# Fitting a minibinder to a bacterial glycosyltransferase

A phenylalanine stands out from a helix rich in acidic residues, offering an aromatic ring in otherwise polar surroundings. It marks one end of a site on a bacterial glycosyltransferase family 2 protein, addressed here by a 92-residue minibinder. All structures and outcomes below come from computer prediction, and none has been measured at the bench.

Target sequence: MLADTRPILSVIVPVYNVEDTLSKCVDSILDQPFRDLELILVDDGSPDRSGTMCDEIAFRDSRVVVVHKANGGLSSARNAGLDIARGQFISFVDSDDWVSSDFYVENINILSHVKSLDMILLMSKRSMRTLNPRH

Starting binder: EEFREGYLELMGIIREADKRDPGLYLEFTILSREALREMRDADEKEKARILIEFAKRILEVSPDDEYVKERIEEIIEYLLEKYRRLEEEERR

Folding the sequences together gives this model.
């Protein structure tokens, strides 16, 4: 008998040449009050330290999955993430962005009452930046 | 700490192996995910064993790549030395 535990949410983050912003992005996702997620970091052949940083993050947090693939662009990275995602819901987040602390709690609660949806595309945290003006 | 560096070196080998023979990333992802999952609940000696097995499996995915073979052999020797030290420390 195998226990089949799947996370509710798969957060897919394409990673390419973002060594300066990746940590903030990842921390905003992993520090969420909503804990039942997997974070899929898809290293799209990064030439900088981004790929190594992904591996460091996965070593620290068991919810993190890392894919290293040859560079193919944003769509190919998102598709690679989708190929391994196990969550009931899907969220795409840009690696140079971040999400507010209650973003997933609010969105998942709403969507869990609409049983016809097995996949969603959540807004990047760029839209969350415009909601948090510079002050 | 020592096993963090061993893990990171194995992931570096994976990144180079995929560049040299693209299309193997799904197999590598499965192996690395399993290794991390097993290490979560493992003591230090068991972590060494898990990483050695992970290294062997990486070579099985890319068996004809001389770079992978040489680097894996170096890392296995390093991990075996750490394993022996941990066994000696337990006996004190």
């Amino acid at each position: 008998m195998l226990a089949d535990t799947r996370p509710i949410l798969s957060v897919i983050v394409p990673v390419y040449n973002v060594e300066d912003t990746l940590s903030k992005c990842v921390d905003s996702i992993l520090d969420q009050p909503f804990r039942d997620l997997e974070l899929i970091l898809v290293d799209d052949g990064s030439p900088d330290r981004s790929g190594t940083m992904c591996d460091e993050i996965a070593f620290r947090d068991s919810r993190v999955v890392v894919v290293h693939k040859a560079n193919g662009g944003l769509s190919s990275a998102r598709n690679a993430g989708l190929d391994i995602a196990r969550g009931q819901f899907i969220s795409f987040v840009d690696s140079d962005d971040w999400v507010s602390s209650d973003f997933y709690v609010e969105n998942i609660n709403i969507l869990s009452h609409v049983k016809s949806l097995d996949m969603i595309l959540l807004m990047s945290k760029r839209s969350m930046r415009t909601l948090n003006p510079r002050h | 700490e020592e096993f963090r560096e061993g893990y990171l070196e194995l992931m570096g080998i994976i990144r180079e192996a995929d560049k040299r023979d693209p299309g193997l990333y799904l197999e590598f992802t499965i192996l690395s995910r399993e290794a991390l999952r097993e290490m979560r609940d493992a003591d230090e000696k068991e972590k060494a064993r898990i990483l050695i097995e992970f290294a062997k499996r990486i070579l099985e995915v890319s068996p004809d790549d001389e770079y992978v073979k040489e680097r894996i052999e170096e890392i296995i020797e390093y991990l075996l030395e750490k394993y022996r030290r941990l066994e000696e420390e337990e006996r004190r």

The phenylalanine is the target's F59, on the same helix as G51, T52, D55 and E56. Beside that helix runs a strand from V65 to K69. The binder's first helix lies along the target helix, while its second crosses the strand and reaches back toward F59. Each candidate carries one or more mutations and is compared with the template, the best design so far.

## Along the acidic helix

Problem: Binder R4 forms a salt bridge with target E56 and rests against F59, while binder L8 lies on D55 and E56. What follows from making R4I and L8M together?

Solution: Predicted affinity is much lower, and the candidate has no reliable docked position. Isoleucine cannot form the salt bridge, and methionine replaces a branched side chain with a more flexible one. Either change could be responsible.

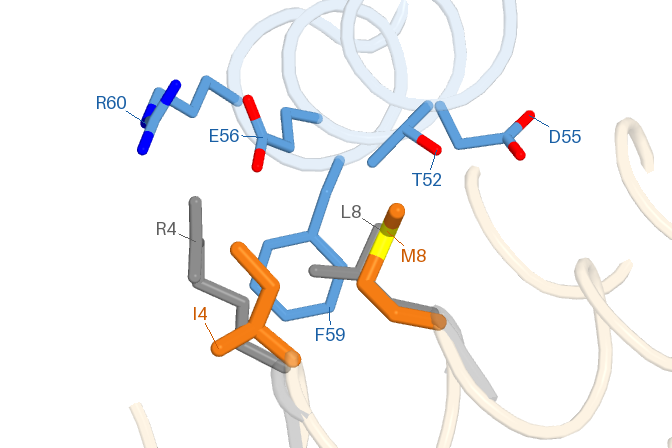
R4I and L8M near target D55, E56 and F59, with old side chains in gray, new ones in orange and target residues in blue. These views use one predicted model apiece and draw its polar contacts as dashes; the text follows the consensus of the predictions, so the two can differ.

Problem: Binder R15 touches target G51 and H68, hydrogen-bonds to T52 and forms a salt bridge with D55. How does R15Y fare?

Solution: The mutation is predicted to be strongly deleterious, leaving the binder's placement uncertain. Tyrosine can donate a hydrogen bond, but its rigid, uncharged ring probably cannot replace a flexible arginine that reaches both T52 and the negative charge of D55.

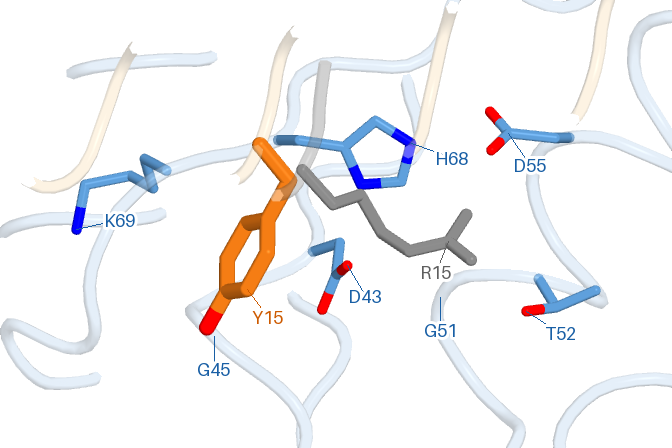
R15Y among target G51, T52, D55 and H68.

Problem: Binder L8 sits against target D55 and E56. What happens with L8H alone?

Solution: This is a far poorer predicted binder, with no dependable pose. Acidic residues have carbon atoms that a leucine can lean on, and a flat, polar imidazole may fit that surface badly despite the nearby negative charges.

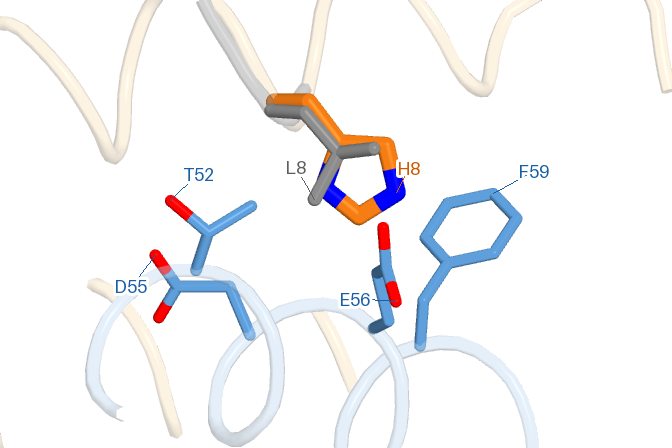
L8H beside target T52, D55, E56 and F59.

## The strand and the flanks of the helix

Problem: On the binder's second helix, Y25 covers target V67, K69 and A80, and L26 just grazes I84. What is the effect of Y25S with L26R?

Solution: Predicted affinity is higher, and this candidate becomes the template. S25 hydrogen-bonds to the backbone of target H68 and keeps contact with K69, while R26 only brushes D83 and I84. Binder R15 also gains packing against T52. The small serine may let the helices settle closer, and arginine may suit the neighborhood of D83, but neither mutation can be credited separately.

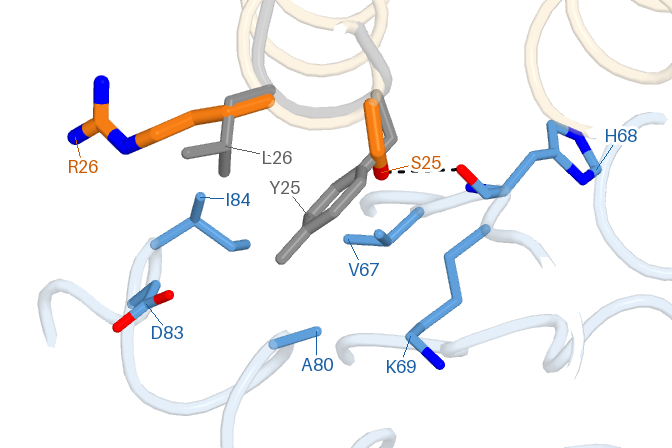
Y25S and L26R near target V67, H68, K69, D83 and I84.

Problem: Binder R4 meets target E56 and F59, and binder R40 touches and hydrogen-bonds to target S62. How does the pair R4W and R40F compare with the template?

Solution: Predicted affinity falls sharply, and no convincing complex emerges. Both mutations exchange a flexible, charged side chain for a bulky aromatic one. Crowding or lost polar contacts could be the cause, at either position.

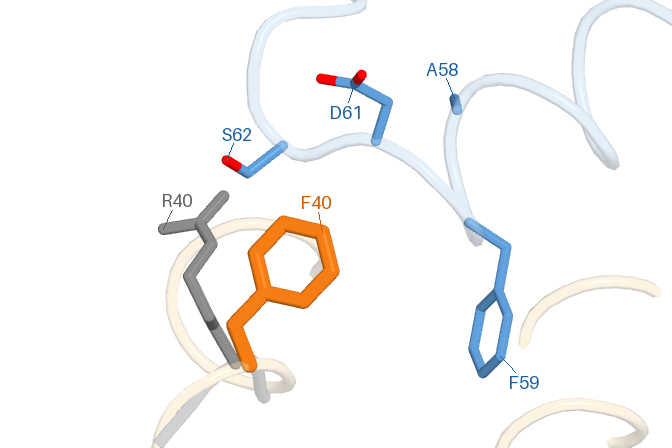
R40F near target F59 and S62, with the candidate laid onto the earlier design's pose.

Problem: Binder Y7 lies against target D55 and F59, and binder D18 against K69. What do Y7L and D18N do in combination?

Solution: Together they are predicted to be highly deleterious, and the binder finds no settled position. One mutation removes an aromatic ring beside F59 and the other a negative charge beside K69. This candidate alone cannot tell those effects apart.

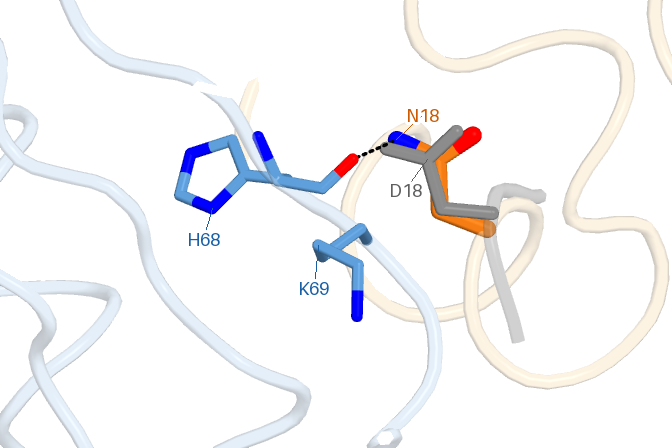
D18N beside target H68 and K69.

Problem: Binder D18 rests on target K69. What if the only mutation is D18I?

Solution: The candidate is a better predicted binder and becomes the template, which now carries Y25S, L26R and D18I. I18 lies against both H68 and K69. The aspartate made no salt bridge with the lysine in the previous template, so a nonpolar side chain probably makes better use of the histidine ring and the lysine's carbon chain.

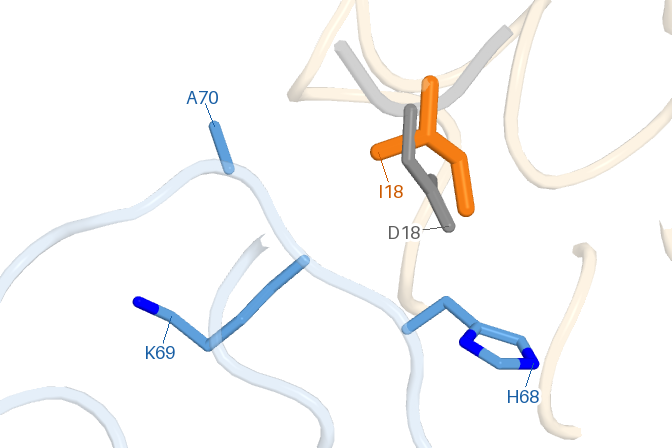
D18I next to target H68, K69 and A70.

Problem: Binder R33 lies on target V65 and hydrogen-bonds to the backbone of I84, close to the positive charge of target R86. How does R33V turn out?

Solution: The mutation is predicted to be neutral and is not kept. V33 makes only faint contact with V65. Relief from charge repulsion may offset the lost contacts, or this position may simply contribute little.

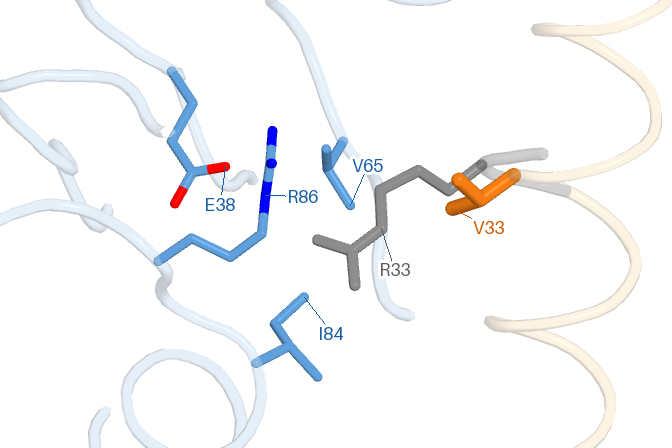
R33V near target E38, V65, I84 and R86.

Problem: In the template, binder R15 packs against target G51, T52 and H68, with a hydrogen bond to T52 and a salt bridge to D55. What is the result of R15L?

Solution: Predicted affinity is far lower, and the docking is no longer trustworthy. Leucine suits a helix but supplies neither charge nor hydrogen-bond donors. Taken with R15Y, this suggests that nonpolar packing cannot stand in for the arginine's polar interactions.

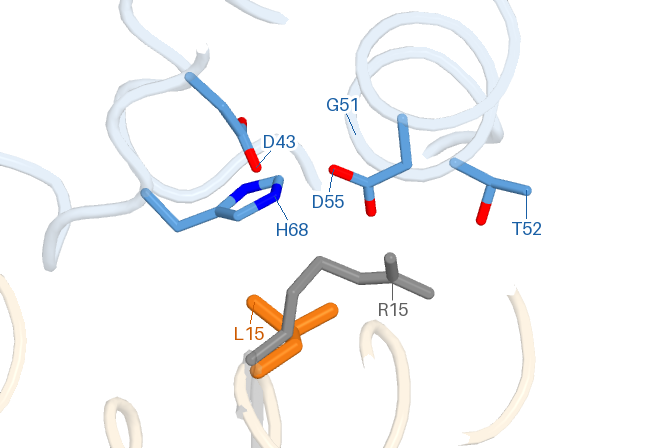
R15L near target G51, T52, D55 and H68, with the candidate superimposed on the earlier design's pose.

## Around the rim

Problem: Binder R4 pairs with target E56 and leans on F59. What does the charge reversal R4E do?

Solution: Predicted affinity is about the same, so R4 stays. E4 still touches F59 and forms a salt bridge with target R60 instead. With partners of both signs in reach, this position seems to accept either charge. The earlier candidates with isoleucine or tryptophan here each had a second mutation, so they do not establish that a charge is required.

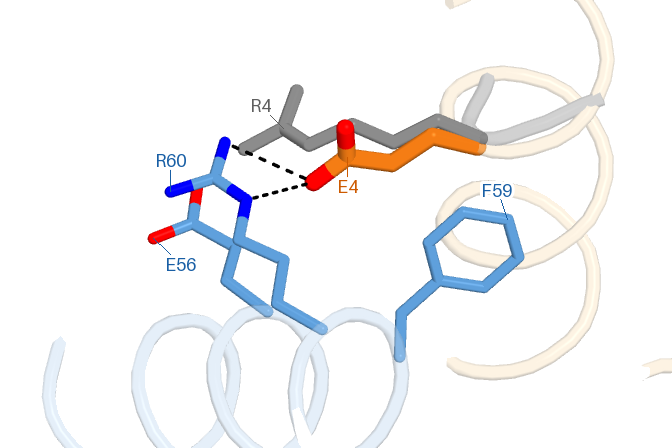
R4E with target E56, F59 and R60.

Problem: Binder E1, at the start of the chain, has no persistent contact with the target. How does E1W fare?

Solution: It is predicted to be neutral, and the template is unchanged. W1 makes no lasting contact either. A large hydrophobic side chain presumably adds little when it has no surface to settle on.

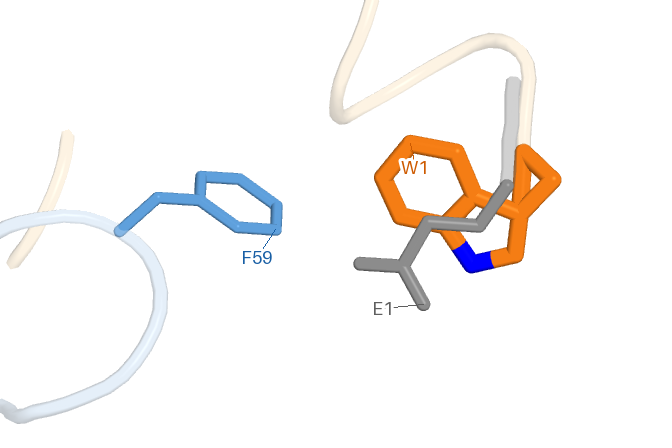
E1W, with target F59 shown.

Problem: Binder G23, early in the second helix, makes no steady contact with the target. What comes of G23E?

Solution: The candidate is an equally good predicted binder, near enough, and is set aside. E23 also stays clear of the target. Glutamate generally favors helices more than glycine does, but any such benefit does not show in the outcome.

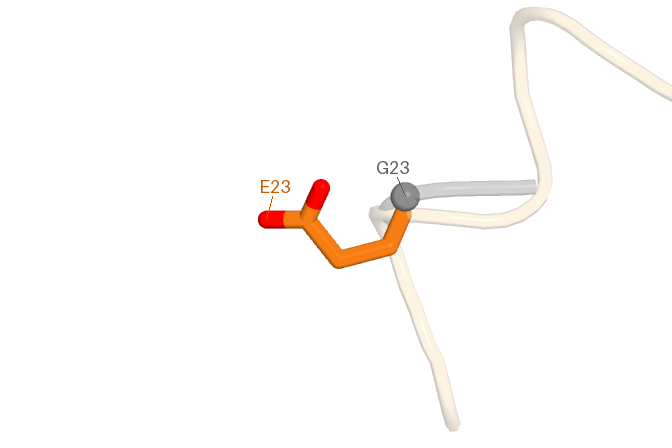
G23E, with no target residue near enough to be drawn.

Problem: Binder R37 only skims target L2 and D4. What is the effect of R37L?

Solution: Predicted affinity hardly moves, and R37 remains. L37 lightly touches target S62 instead. One marginal contact replaces another, which probably explains the indifference.

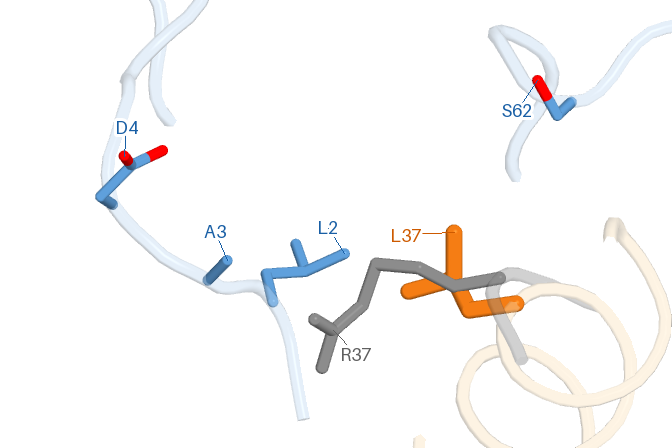
R37L near target L2, D4 and S62.

## Facing D55 and F59

Problem: Binder R15 spans target G51, T52, D55 and H68. How does the branched side chain of R15I perform?

Solution: This is a much poorer predicted binder. The pose shifts, and I15 ends up barely reaching target N107 and L122, away from its original partners. Like tyrosine and leucine, isoleucine cannot pair with the charge of D55, which supports the inference that R15 helps hold the binder in place.

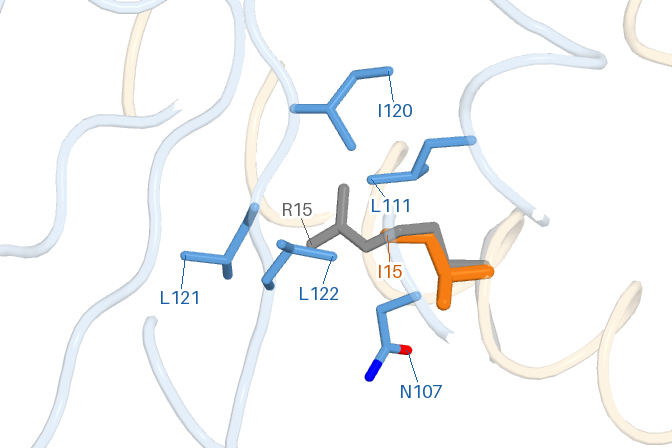
R15I near target N107 and L122, with the old binder laid onto the new pose.

Problem: Binder L8 packs against target D55 and E56. What happens with its isomer, in L8I?

Solution: The swap is predicted to be neutral, and the template keeps L8. I8 touches the same target residues. Set beside L8H, this suggests that the position suits a nonpolar side chain of leucine's size and tolerates a change in branching.

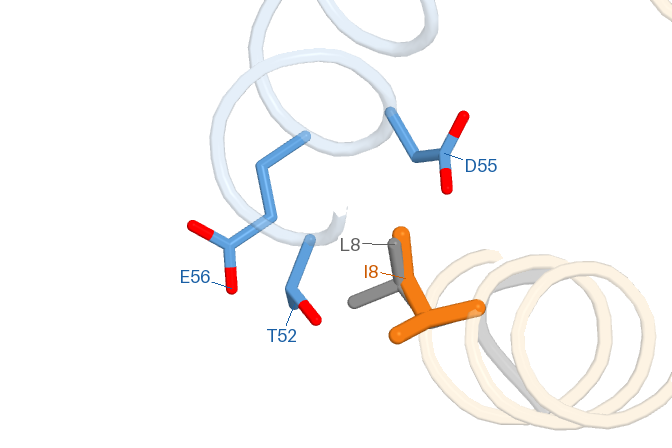
L8I against target T52, D55 and E56.

Problem: Binder Y7 contacts target D55 and F59, and its neighbor L8 contacts D55 and E56. What do Y7I and L8A do together?

Solution: Predicted affinity drops steeply. I7 retains F59 but loses D55, and A8 has no steady contact. The salt bridge from binder R4 to E56 also disappears, as does the packing of binder L36 on F59. Shrinking both side chains seems to loosen this whole end of the interface, though the share of each is unknown.

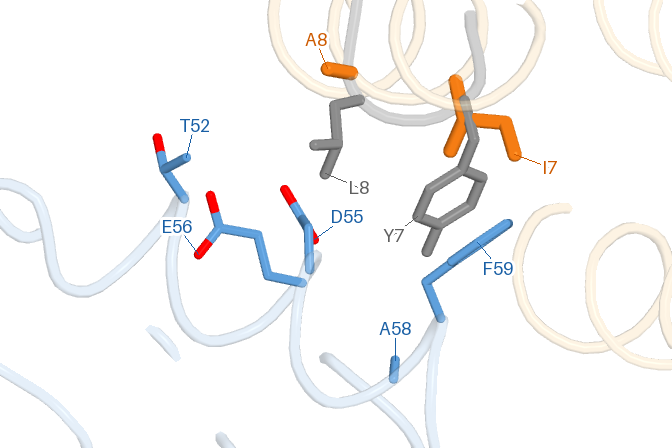
Y7I and L8A facing target D55, E56 and F59.

Problem: Binder Y7 reaches across target D55 and F59. What is the outcome of Y7L by itself?

Solution: It is predicted to be strongly deleterious. L7 still touches F59 but no longer D55, so the tyrosine's length and flat ring probably matter for covering both. This mutation could be enough to account for the earlier result with Y7L and D18N, leaving the effect of D18N unknown.

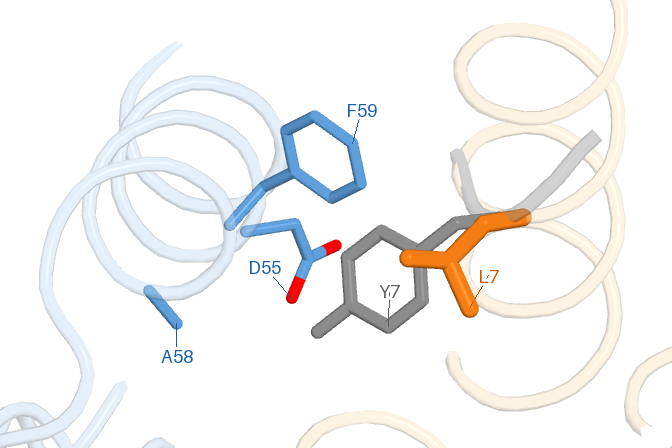
Y7L beside target D55, A58 and F59.

## What this target wants

The best design overall carries D18I, Y25S and L26R. It is a better predicted binder than the starting design, and its interface is modelled with confidence.

Final binder: EEFREGYLELMGIIREAIKRDPGLSREFTILSREALREMRDADEKEKARILIEFAKRILEVSPDDEYVKERIEEIIEYLLEKYRRLEEEERR

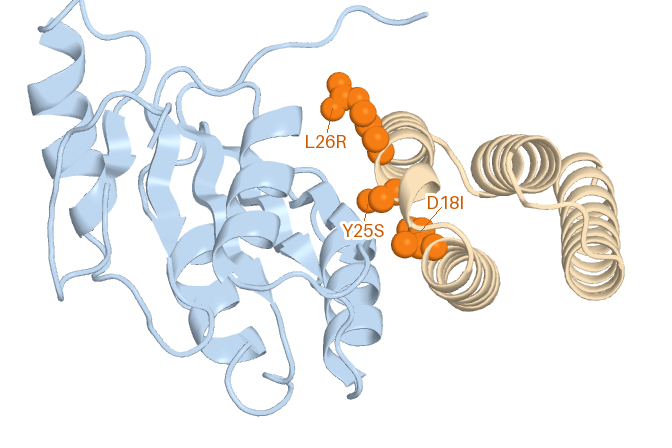
The final complex, with the target in pale blue, the binder in pale orange and side chains that differ from the start as orange spheres.

The predictions favor a first helix anchored around target D55. Arginine at binder position 15 supplies a salt bridge to D55 and a hydrogen bond to T52. Tyrosine at 7 spans D55 and F59, and leucine or isoleucine at 8 covers D55 and E56. Binder M11 also lies on D55, and L36 and M39 on F59, although these positions are never varied.

Along the target's strand, the predictions favor nonpolar isoleucine at binder position 18, against H68 and K69. They also favor serine at 25, bonded to the H68 backbone, together with arginine at 26, a benefit seen only for the pair.

The rim is more permissive. Binder position 4 accepts arginine or glutamate, and the mutations tried at 1, 23, 33 and 37 leave predicted affinity about level. The changes to avoid are uncharged replacements for R15, leucine in place of Y7 and histidine at 8. Shrinking 7 and 8 together is also disfavored, as are the pairs R4I with L8M and R4W with R40F.